# Antibody Fv edits against ribosomal protein uL24

The target was large ribosomal subunit protein uL24 from Gammaproteobacteria.

Target sequence: MRKIRQEDQVIVIAGRDKGKRGEVVRVLDDDRLVVAGVNLVKKHQRANPQANQQGGILEREAPIHVSNVAIYNEESDRPDRVGIRVEDGRRVRYFKSDGSLVDGE

Starting Fv, numbered sequentially along each chain: VH: QVQLQQSGAEVKKPGSSVKVSCKASGGNFRRYTVSWVRQAPGQGLEWMGGIKPIRGTANYAQKFQGRVTITADESTSTAYMELSSLRSEDTAVYYCAQGQLQRHYLLYWGKGTLVTVSS VL: SYVLTQPPSASGTPGQRVAISCSGSNSNGGIMLVHWYQQLPGAAPKLLIYSSKKRASGVPDRFSGSNSGTSASLAISRLQSEDEADYYCAAYDFSLQETVFGGGTKVTVL

Modelled complex:
């Protein structure tokens, strides 16, 4: 069971975007994530009129390593850690600081 | 299934205040946010503010800062929105809506409370 | 803060596909995450799509969401008369901790 999943609210804890929050859009192999609005890098895109694409410089989210983010606890408004326990025969994720469920009830 | 029951329609005079209630049933009240969203006649949706009942912390849209107060009472599973210094432009249907604490979309909606502000 | 722009109206005949755009003023090529709400005449809004692409429980699969670059889209395939409603996109502004709605799109079934 992965500790950080798609749809999780995370905060960047290291690097240039430290302090930025966002939603995990994709979890990649090799412990990397794509987080909406985080780790934007400039890409040169050639114009492609057949695909209705104009050329120029665009920003896109580059993958960020999971070690550079933390789960964000919206209840306490701070970074937190994820634990895993069994409830009613199911593995569930919880916030380590307060024991509450990451995915809600 | 969460159900949200709002207080009844109100008619108010300019300069007065209104307090609308939103009672939740069928879920764990402290694990949801409560937002207030209004809609003037023929107009779109406008987010006014929201509260995290477990902490009692409320956030307000900039437009309403200073005029709106949102509170929650966990013991009755009820949220309240109070709007002061009413004007005719405040005539609208006022909705409460709940989202899960860790999510930022509004899953459950009340049926709305019509507030009419007239002389 | 976000400003979300939607066309004020869209229309189609039964069986057609209708698409509604939602574009954000603060987007600079990053992934656009929005939630879509349907409001039938005289009714409260109802969540249709969350996180741009995920259907809420009980929502028919003829409703779909997508995003590309600085915009998001709601598509209604196999348009039906009961789809005549107002549709709103919404996004969360993390810095202000506020929800922002688009201006809404009235869909008319001809």
């Amino acid at each position: 069971m992965r500790k950080i999943r798609q749809e999780d609210q995370v905060i960047v804890i290291a690097g240039r975007d430290k302090g930025k929050r966002g939603e995990v859009v994709r979890v990649l192999d090799d412990d990397r994530l794509v987080v909406a609005g985080v780790n934007l890098v400039k890409k040169h895109q050639r114009a492609n009129p057949q695909a209705n694409q104009q050329g120029g410089i665009l920003e896109r989210e580059a993958p960020i390593h999971v070690s550079n983010v933390a789960i964000y606890n919206e209840e306490s408004d701070r970074p937190d850690r994820v634990g895993i326990r069994v409830e009613d025969g199911r593995r569930v994720r919880y916030f380590k600081s307060d024991g509450s469920l990451v995915d809600g009830e | 299934q969460v159900q949200l029951q709002q207080s009844g329609a109100e008619v108010k005079k300019p300069g007065s205040s209104v307090k609308v209630s939103c009672k939740a049933s069928g879920g764990n009240f402290r694990r949801y946010t409560v937002s207030w969203v209004r809609q003037a006649p023929g107009q779109g949706l406008e987010w006014m503010g929201g509260i995290k009942p477990i902490r009692g912390t409320a956030n307000y849209a900039q437009k309403f800062q200073g005029r709106v107060t949102i509170t929650a009472d966990e013991s009755t599973s009820t949220a309240y929105m109070e709007l002061s210094s009413l004007r005719s432009e405040d005539t609208a249907v006022y909705y409460c809506a709940q989202g899960q604490l860790q999510r930022h979309y509004l899953l459950y909606w009340g049926k709305g409370t019509l507030v009419t502000v007239s002389s | 803060s976000y400003v979300l722009t939607q066309p004020p109206s869209a229309s189609g005949t039964p069986g057609q596909r209708v698409a509604i755009s939602c574009s954000g003023s603060n987007s600079n090529g990053g992934i656009m995450l929005v939630h879509w709400y349907q409001q039938l005449p005289g009714a409260a809004p109802k969540l249709l799509i969350y996180s741009s692409k995920k259907r809420a429980s009980g929502v028919p699969d003829r409703f779909s969401g997508s995003n590309s670059g600085t915009s998001a889209s709601l598509a209604i395939s196999r348009l039906q008369s009961e789809d005549e409603a107002d549709y709103y996109c919404a996004a969360y502004d993390f810095s202000l901790q506020e929800t922002v709605f688009g201006g809404g799109t009235k869909v008319t079934v001809l």

All structures and binding changes described here were predicted by computation, not observed in experiments.

## Heavy-chain Arg103Ile with light-chain Gly29Asn and Tyr50Phe

The first candidate combined Arg103Ile in CDR-H3, Gly29Asn in CDR-L1 and Tyr50Phe in the framework, and the calculation disfavored it. Ile103 could not replace the arginine's salt bridge with target Asp103. Gly29 had formed a backbone hydrogen bond to target Arg60, whereas Asn29 only grazed target Leu40 and Glu59. Position 50 stayed marginal. Either lost bond may have mattered, and the starting design remained the template.

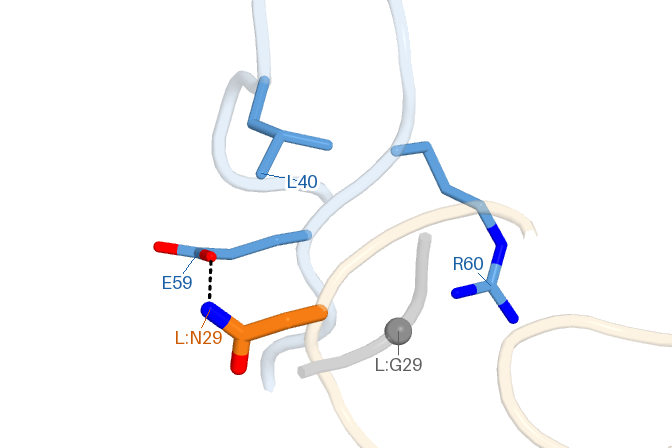
Light-chain Gly29Asn, with the old side chain in gray, the new one in orange and target Leu40, Glu59 and Arg60 in blue. In every panel, a dashed line is a polar contact in that particular model; the description keeps to bonds found in a majority of the models.

## Heavy-chain Arg55Glu and His104Tyr with light-chain Gly30Leu

With Arg55Glu in CDR-H2, His104Tyr in CDR-H3 and Gly30Leu in CDR-L1, the modelled interaction got weaker. Arg55 had hydrogen-bonded to the backbone of target Glu75, and His104 to target Gln9 and Glu74; neither replacement held a lasting contact. Leu30 lacked the glycine's backbone bond with target Glu59. The Fv also docked differently, so no single edit could be blamed.

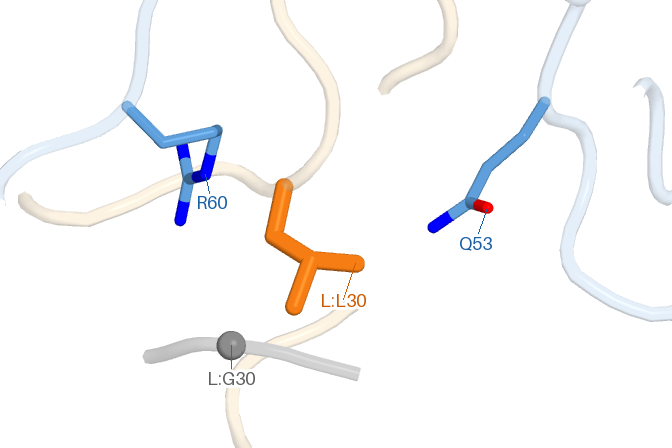
Light-chain Gly30Leu near target Gln53 and Arg60, with the old binder laid onto the new pose.

## Heavy-chain Gln100His

Gln100His in CDR-H3 was disfavored by the calculation. The glutamine had only brushed target Asp103, and the histidine made no stable contact. Nearby, heavy-chain Gln102 lost its hold on target Glu74 and Phe95, and His104 its bond to target Gln9, although Arg103 gained a salt bridge with target Glu7. Position 100 may help shape the loop that presents these neighbors.

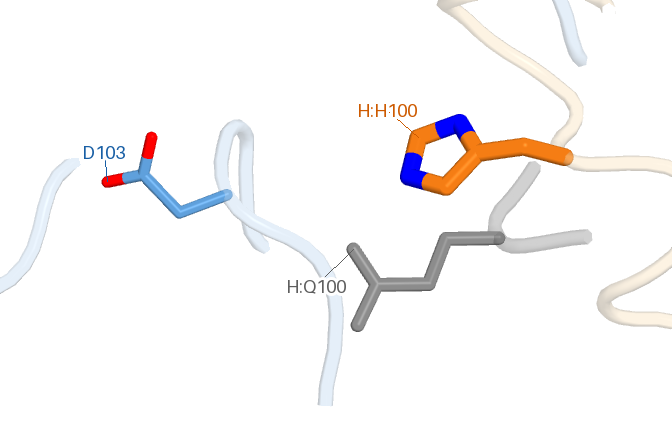
Heavy-chain Gln100His with target Asp103.

## Light-chain Asn28Tyr, Tyr50Phe and Phe94Tyr

Asn28Tyr in CDR-L1, Tyr50Phe in the framework and Phe94Tyr in CDR-L3 left the modelled interaction about the same. Tyr28 gave up the asparagine's hydrogen bond to target Glu59. Phe94 had lain against target Arg21 and Gly22; Tyr94 stayed on Gly22 and added a hydrogen bond to target Gln9. The gain and loss may have cancelled, and the template was kept.

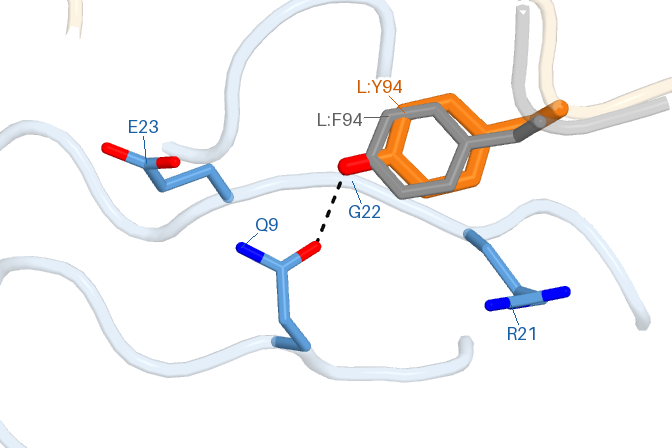
Light-chain Phe94Tyr with target Gln9, Arg21, Gly22 and Glu23.

## Light-chain Lys54Arg

For Lys54Arg in CDR-L2, the calculation showed no clear preference. Arginine preserved the salt bridge with target Glu7 and added packing against it. Either positive side chain appeared to serve, and lysine stayed.

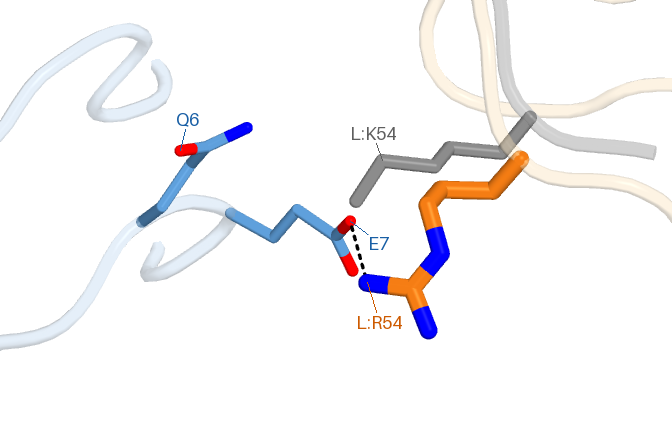
Light-chain Lys54Arg with target Gln6 and Glu7.

## Heavy-chain His104Thr

His104Thr in CDR-H3 made the modelled interaction stronger. Histidine had hydrogen-bonded to target Gln9 and Glu74, while threonine only skimmed target Gln9 and Glu23, so its own contacts did not explain the gain. Elsewhere, heavy-chain Arg55 and Gln102 gained hydrogen bonds to the backbone of target Glu74 and Tyr72, respectively. Heavy-chain Lys52 lost its bond to that Glu74 backbone, and CDR-H1 let go of target Glu105. The smaller side chain may have let the loops settle more favorably. This candidate became the template.

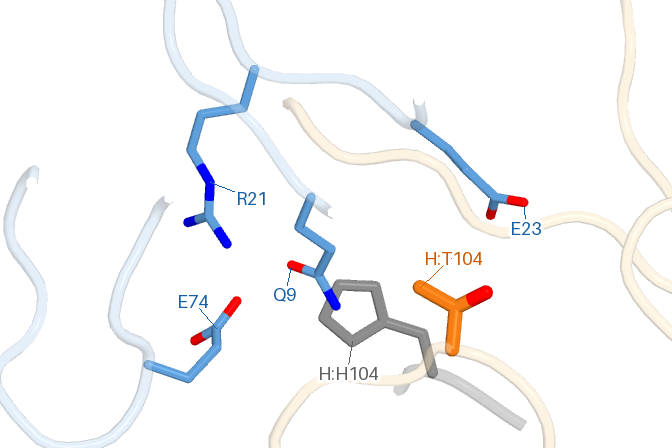
Heavy-chain His104Thr with target Gln9, Arg21, Glu23 and Glu74.

## Heavy-chain Arg31Lys

Arg31Lys in CDR-H1 was neutral in the calculation. Lysine made the same salt bridge with target Glu75, suggesting that the charge mattered more than the group carrying it. The template kept arginine.

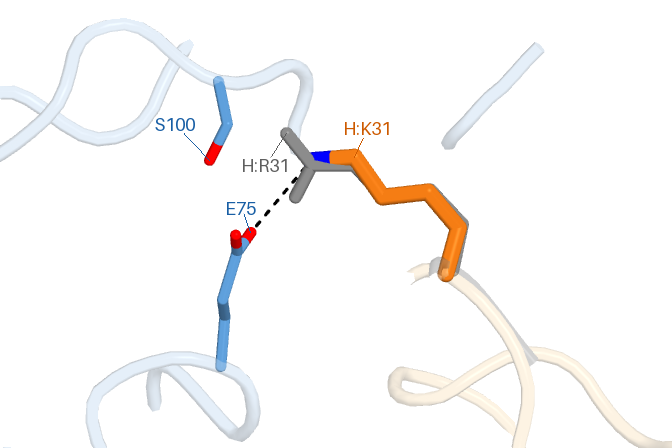
Heavy-chain Arg31Lys with target Glu75 and Ser100.

## Light-chain Phe94Asp

With Phe94Asp in CDR-L3, the modelled interaction became much weaker. The ring had covered target Gln9, Arg21 and Gly22. Aspartate formed a salt bridge with Arg21 but left the other two. Heavy-chain Gln102 also lost its bond to target Tyr72, and light-chain Ile31 its packing on target Ala36. Since tyrosine had been tolerated in an earlier combination, this patch probably needed a broad ring more than a complementary charge.

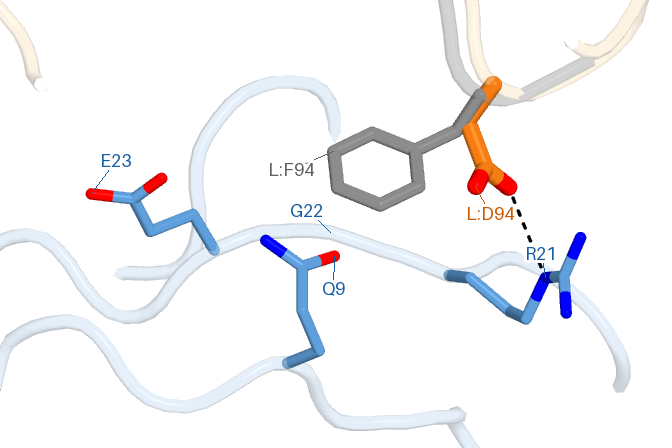
Light-chain Phe94Asp with target Gln9, Arg21, Gly22 and Glu23.

## Heavy-chain Gln100Ala, Gln102Asn and Arg103Ser

Together, Gln100Ala, Gln102Asn and Arg103Ser in CDR-H3 were disfavored by the calculation. Gln102 had hydrogen-bonded to the backbone of target Tyr72 and Glu74 and packed against target Phe95; the shorter asparagine bonded to the backbone of target Val102 instead. Ser103 lost the salt bridge with target Asp103, and Ala100 made no lasting contact. The loop probably needed longer side chains to reach its partners, though the edits were not separated.

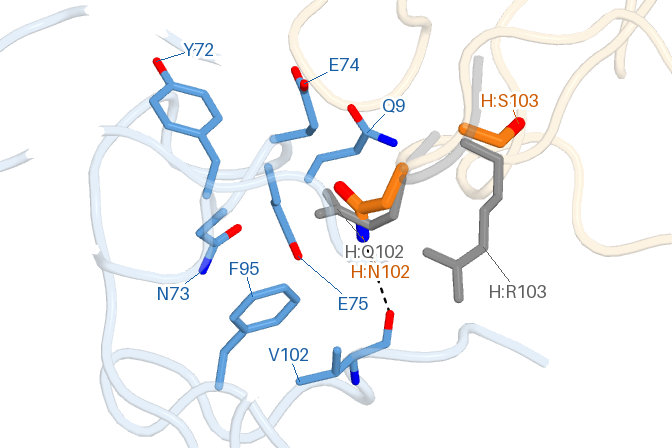
Heavy-chain Gln102Asn and Arg103Ser with target residues including Tyr72, Glu74, Phe95 and Val102.

## Light-chain Tyr50Phe

On its own, the framework edit Tyr50Phe left the modelled interaction essentially unchanged and was not adopted. Both rings sat at the fringe of target Glu7, so the hydroxyl seemed dispensable. This suggested that the first candidate had suffered from its other edits.

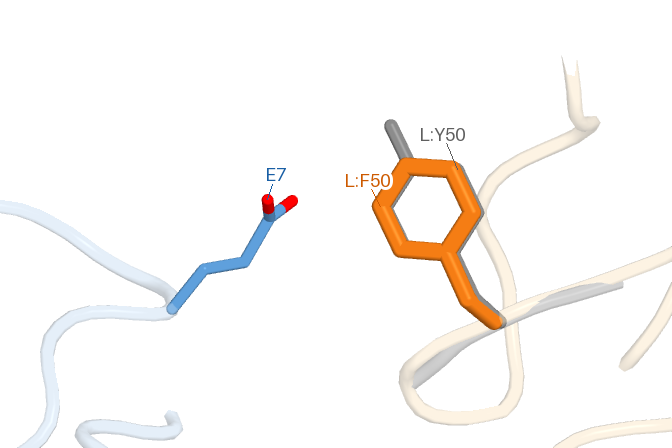
Light-chain Tyr50Phe with target Glu7.

## Heavy-chain Arg55Glu

Arg55Glu alone, in CDR-H2, weakened the modelled interaction. In the template, the arginine formed salt bridges with target Glu74 and Asp77 and packed against target Glu75. Glutamate lost these contacts and put a negative charge beside Asp77. Heavy-chain Lys52 picked up a salt bridge with Asp77, but that apparently could not make up for the charge reversal facing this acidic loop.

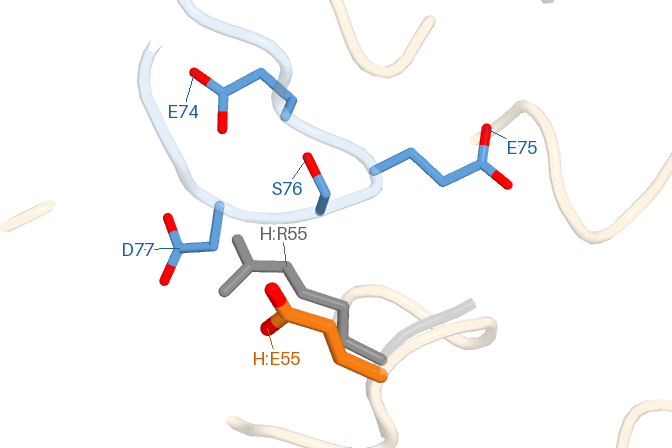
Heavy-chain Arg55Glu with target Glu74, Glu75, Ser76 and Asp77.

## Light-chain Leu33Phe

Leu33Phe in CDR-L1 was neither favored nor disfavored by the calculation. Leucine had rested on target Glu23, Val25 and Ala36; the ring traded Ala36 for target Glu7. Light-chain Ser51 moved its hydrogen bond from Glu23 to Glu7, and heavy-chain Thr104 bonded to Glu23. The site seemed to absorb a larger hydrophobic group by rearranging, and leucine stayed.

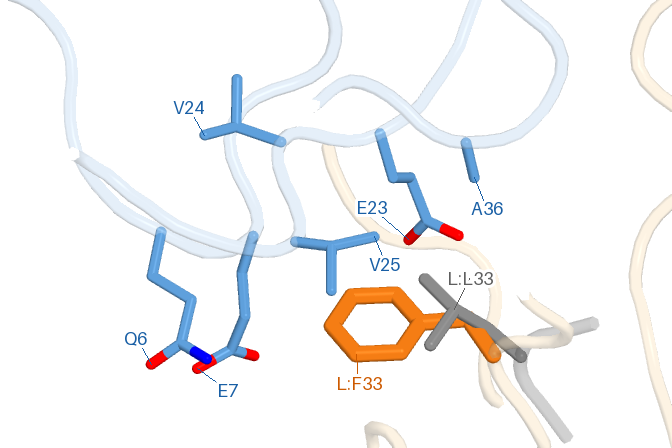
Light-chain Leu33Phe with target residues including Glu7, Glu23, Val25 and Ala36.

## Light-chain Ser51Lys

After Ser51Lys in CDR-L2, the modelled interaction was weaker. Lysine replaced the serine's hydrogen bond to target Glu23 with packing and a salt bridge to target Glu7. However, light-chain Ile31 and Leu33 both came off target Ala36, and Leu33 also left target Val25. The long side chain may have displaced CDR-L1 from this hydrophobic patch, outweighing the charge pairing.

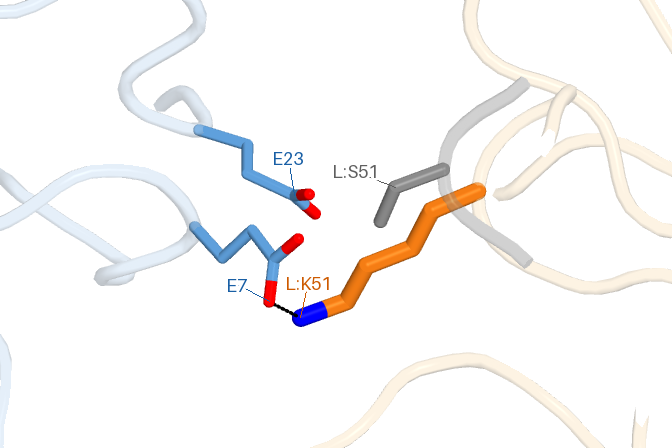
Light-chain Ser51Lys with target Glu7 and Glu23.

## Heavy-chain Arg103Ile with light-chain Gly30Arg and Tyr50Arg

This candidate carried Arg103Ile in CDR-H3, Gly30Arg in CDR-L1 and Tyr50Arg in the framework, and was disfavored by the calculation. Where the old residues had made little contact, Arg30 packed against target Leu40 and Glu61, and Arg50 paired with target Glu7. But the salt bridge to target Asp103 vanished, light-chain Ile31 and Leu33 lost packing, and heavy-chain Lys52 came close to the like-charged target Arg21. The new contacts apparently did not repay these costs.

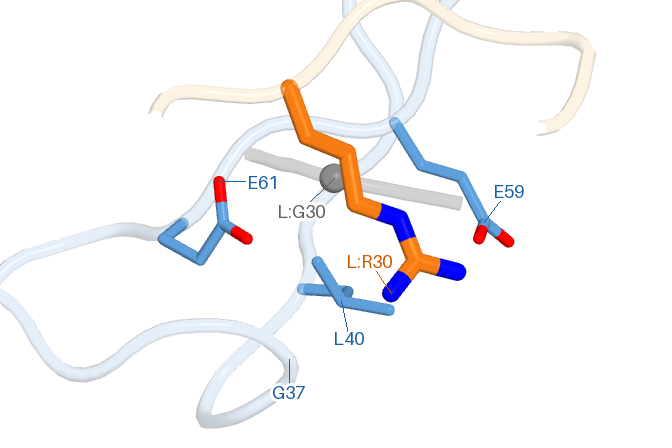
Light-chain Gly30Arg with target Gly37, Leu40, Glu59 and Glu61.

## Heavy-chain Arg31Ser with light-chain Gly29Arg and Leu33His

Arg31Ser in CDR-H1, combined with Gly29Arg and Leu33His in CDR-L1, was strongly disfavored by the calculation. The Fv could not be placed reliably, so no new contacts could be read. The edits removed a charge that had paired with target Glu75, replaced a flexible glycine, and put a polar ring where leucine had met target Val25 and Ala36. Any of these could have contributed.

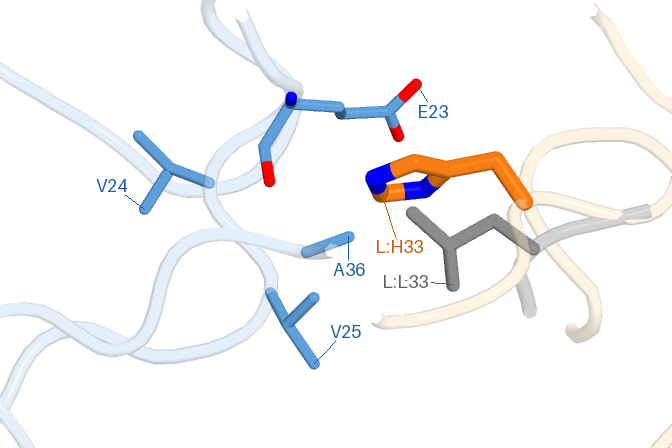
Light-chain Leu33His with target Glu23, Val24, Val25 and Ala36, the variant laid onto the earlier design's pose.

## Light-chain Leu33Ile

Leu33Ile in CDR-L1 made little difference to the modelled interaction. Isoleucine covered target Glu23, Val25 and Ala36 as leucine had, consistent with a site tolerant of different hydrophobic shapes. Heavy-chain Arg30 gained a salt bridge with target Glu75, while light-chain Ile31 left Ala36. The edit was not kept.

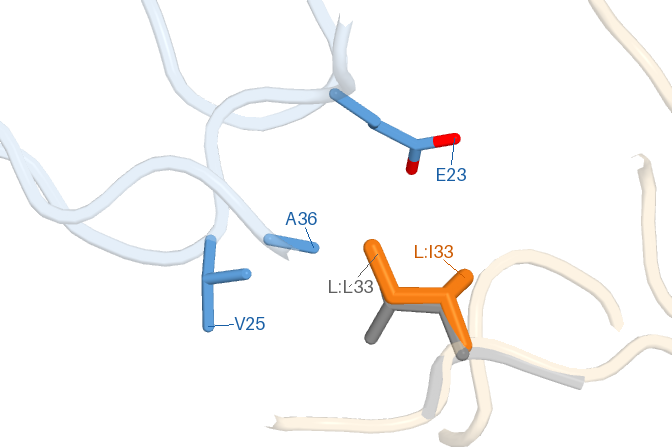
Light-chain Leu33Ile with target Glu23, Val25 and Ala36.

## Heavy-chain Arg31Lys and Ile54Val with light-chain Leu33Val

Arg31Lys in CDR-H1, Ile54Val in CDR-H2 and Leu33Val in CDR-L1 were together favored by the calculation. Lys31 kept the salt bridge with target Glu75, and Val54 kept the packing against it. Val33 retained target Glu23 but no longer reached Val25 or Ala36. Heavy-chain Arg30 paired with target Glu75, and light-chain Ser51 and Phe94 gained packing on target Glu7 and Glu23, respectively. Those gains had also accompanied the neutral Leu33Ile, so the contacts did not explain the result. Arg31Lys alone had been neutral, and neither valine was tested separately. All three edits entered the template.

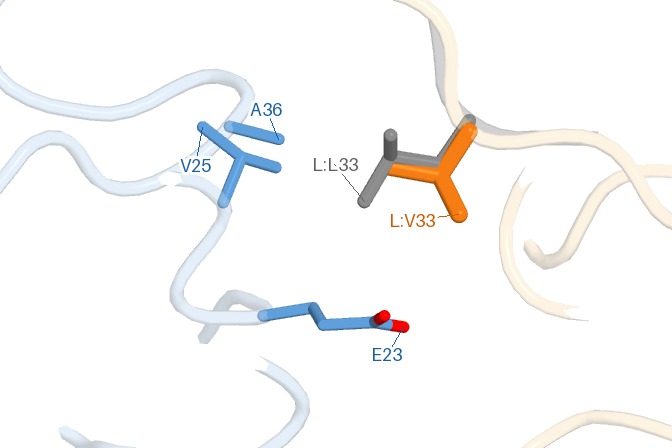
Light-chain Leu33Val with target Glu23, Val25 and Ala36.

## Light-chain Met32Val

With Met32Val in CDR-L1, the modelled interaction held level. Neither side chain made a persistent target contact, although neighboring Ile31 regained its packing on target Ala36. Methionine was retained.

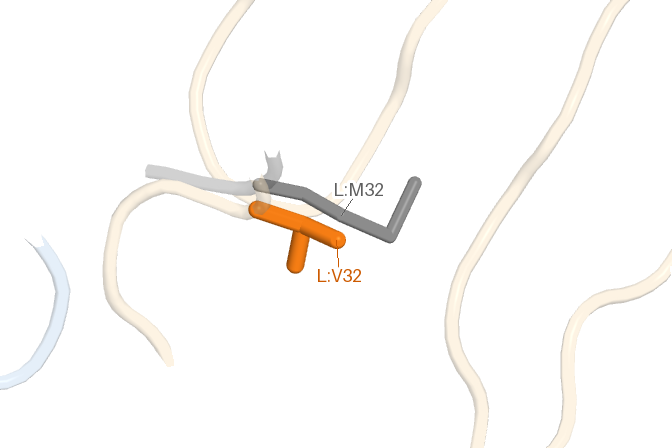
Light-chain Met32Val, with no target residue close enough to be drawn.

## The final design and what the target favors

The best design carried heavy-chain Arg31Lys, Ile54Val and His104Thr and light-chain Leu33Val. It had a confidently modelled interface and was predicted to bind more strongly than the starting Fv.

Final sequence: VH: QVQLQQSGAEVKKPGSSVKVSCKASGGNFRKYTVSWVRQAPGQGLEWMGGIKPVRGTANYAQKFQGRVTITADESTSTAYMELSSLRSEDTAVYYCAQGQLQRTYLLYWGKGTLVTVSS VL: SYVLTQPPSASGTPGQRVAISCSGSNSNGGIMVVHWYQQLPGAAPKLLIYSSKKRASGVPDRFSGSNSGTSASLAISRLQSEDEADYYCAAYDFSLQETVFGGGTKVTVL

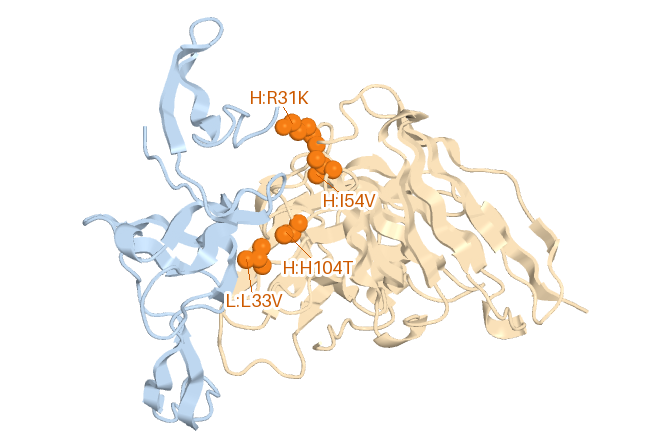
The final complex, with the target in pale blue, the binder in pale orange and side chains that differ from the start as orange spheres.

The predictions favored positive charge facing target Glu74, Glu75 and Asp77, supplied by heavy-chain Arg30, Lys31, Lys52 and Arg55. In CDR-H3 they favored keeping Gln100 and a small threonine at 104. Gln102 reached the backbone of target Tyr72 and Glu74, and Arg103 paired with target Glu7 and Asp103, although those two were only replaced alongside other edits.

On the light chain, the predictions favored an aromatic ring at 94 over target Arg21 and Gly22, a small serine at 51, and lysine or arginine at 54 for target Glu7. Ile31 packed against target Val25 and Glu61, and position 33 accepted several hydrophobic side chains.

The calculation argued against an acid at heavy-chain 55 and, less conclusively, against replacing light-chain Gly29 or Gly30. It also disfavored new salt bridges that came at the cost of packing, as with light-chain Asp94 and Lys51.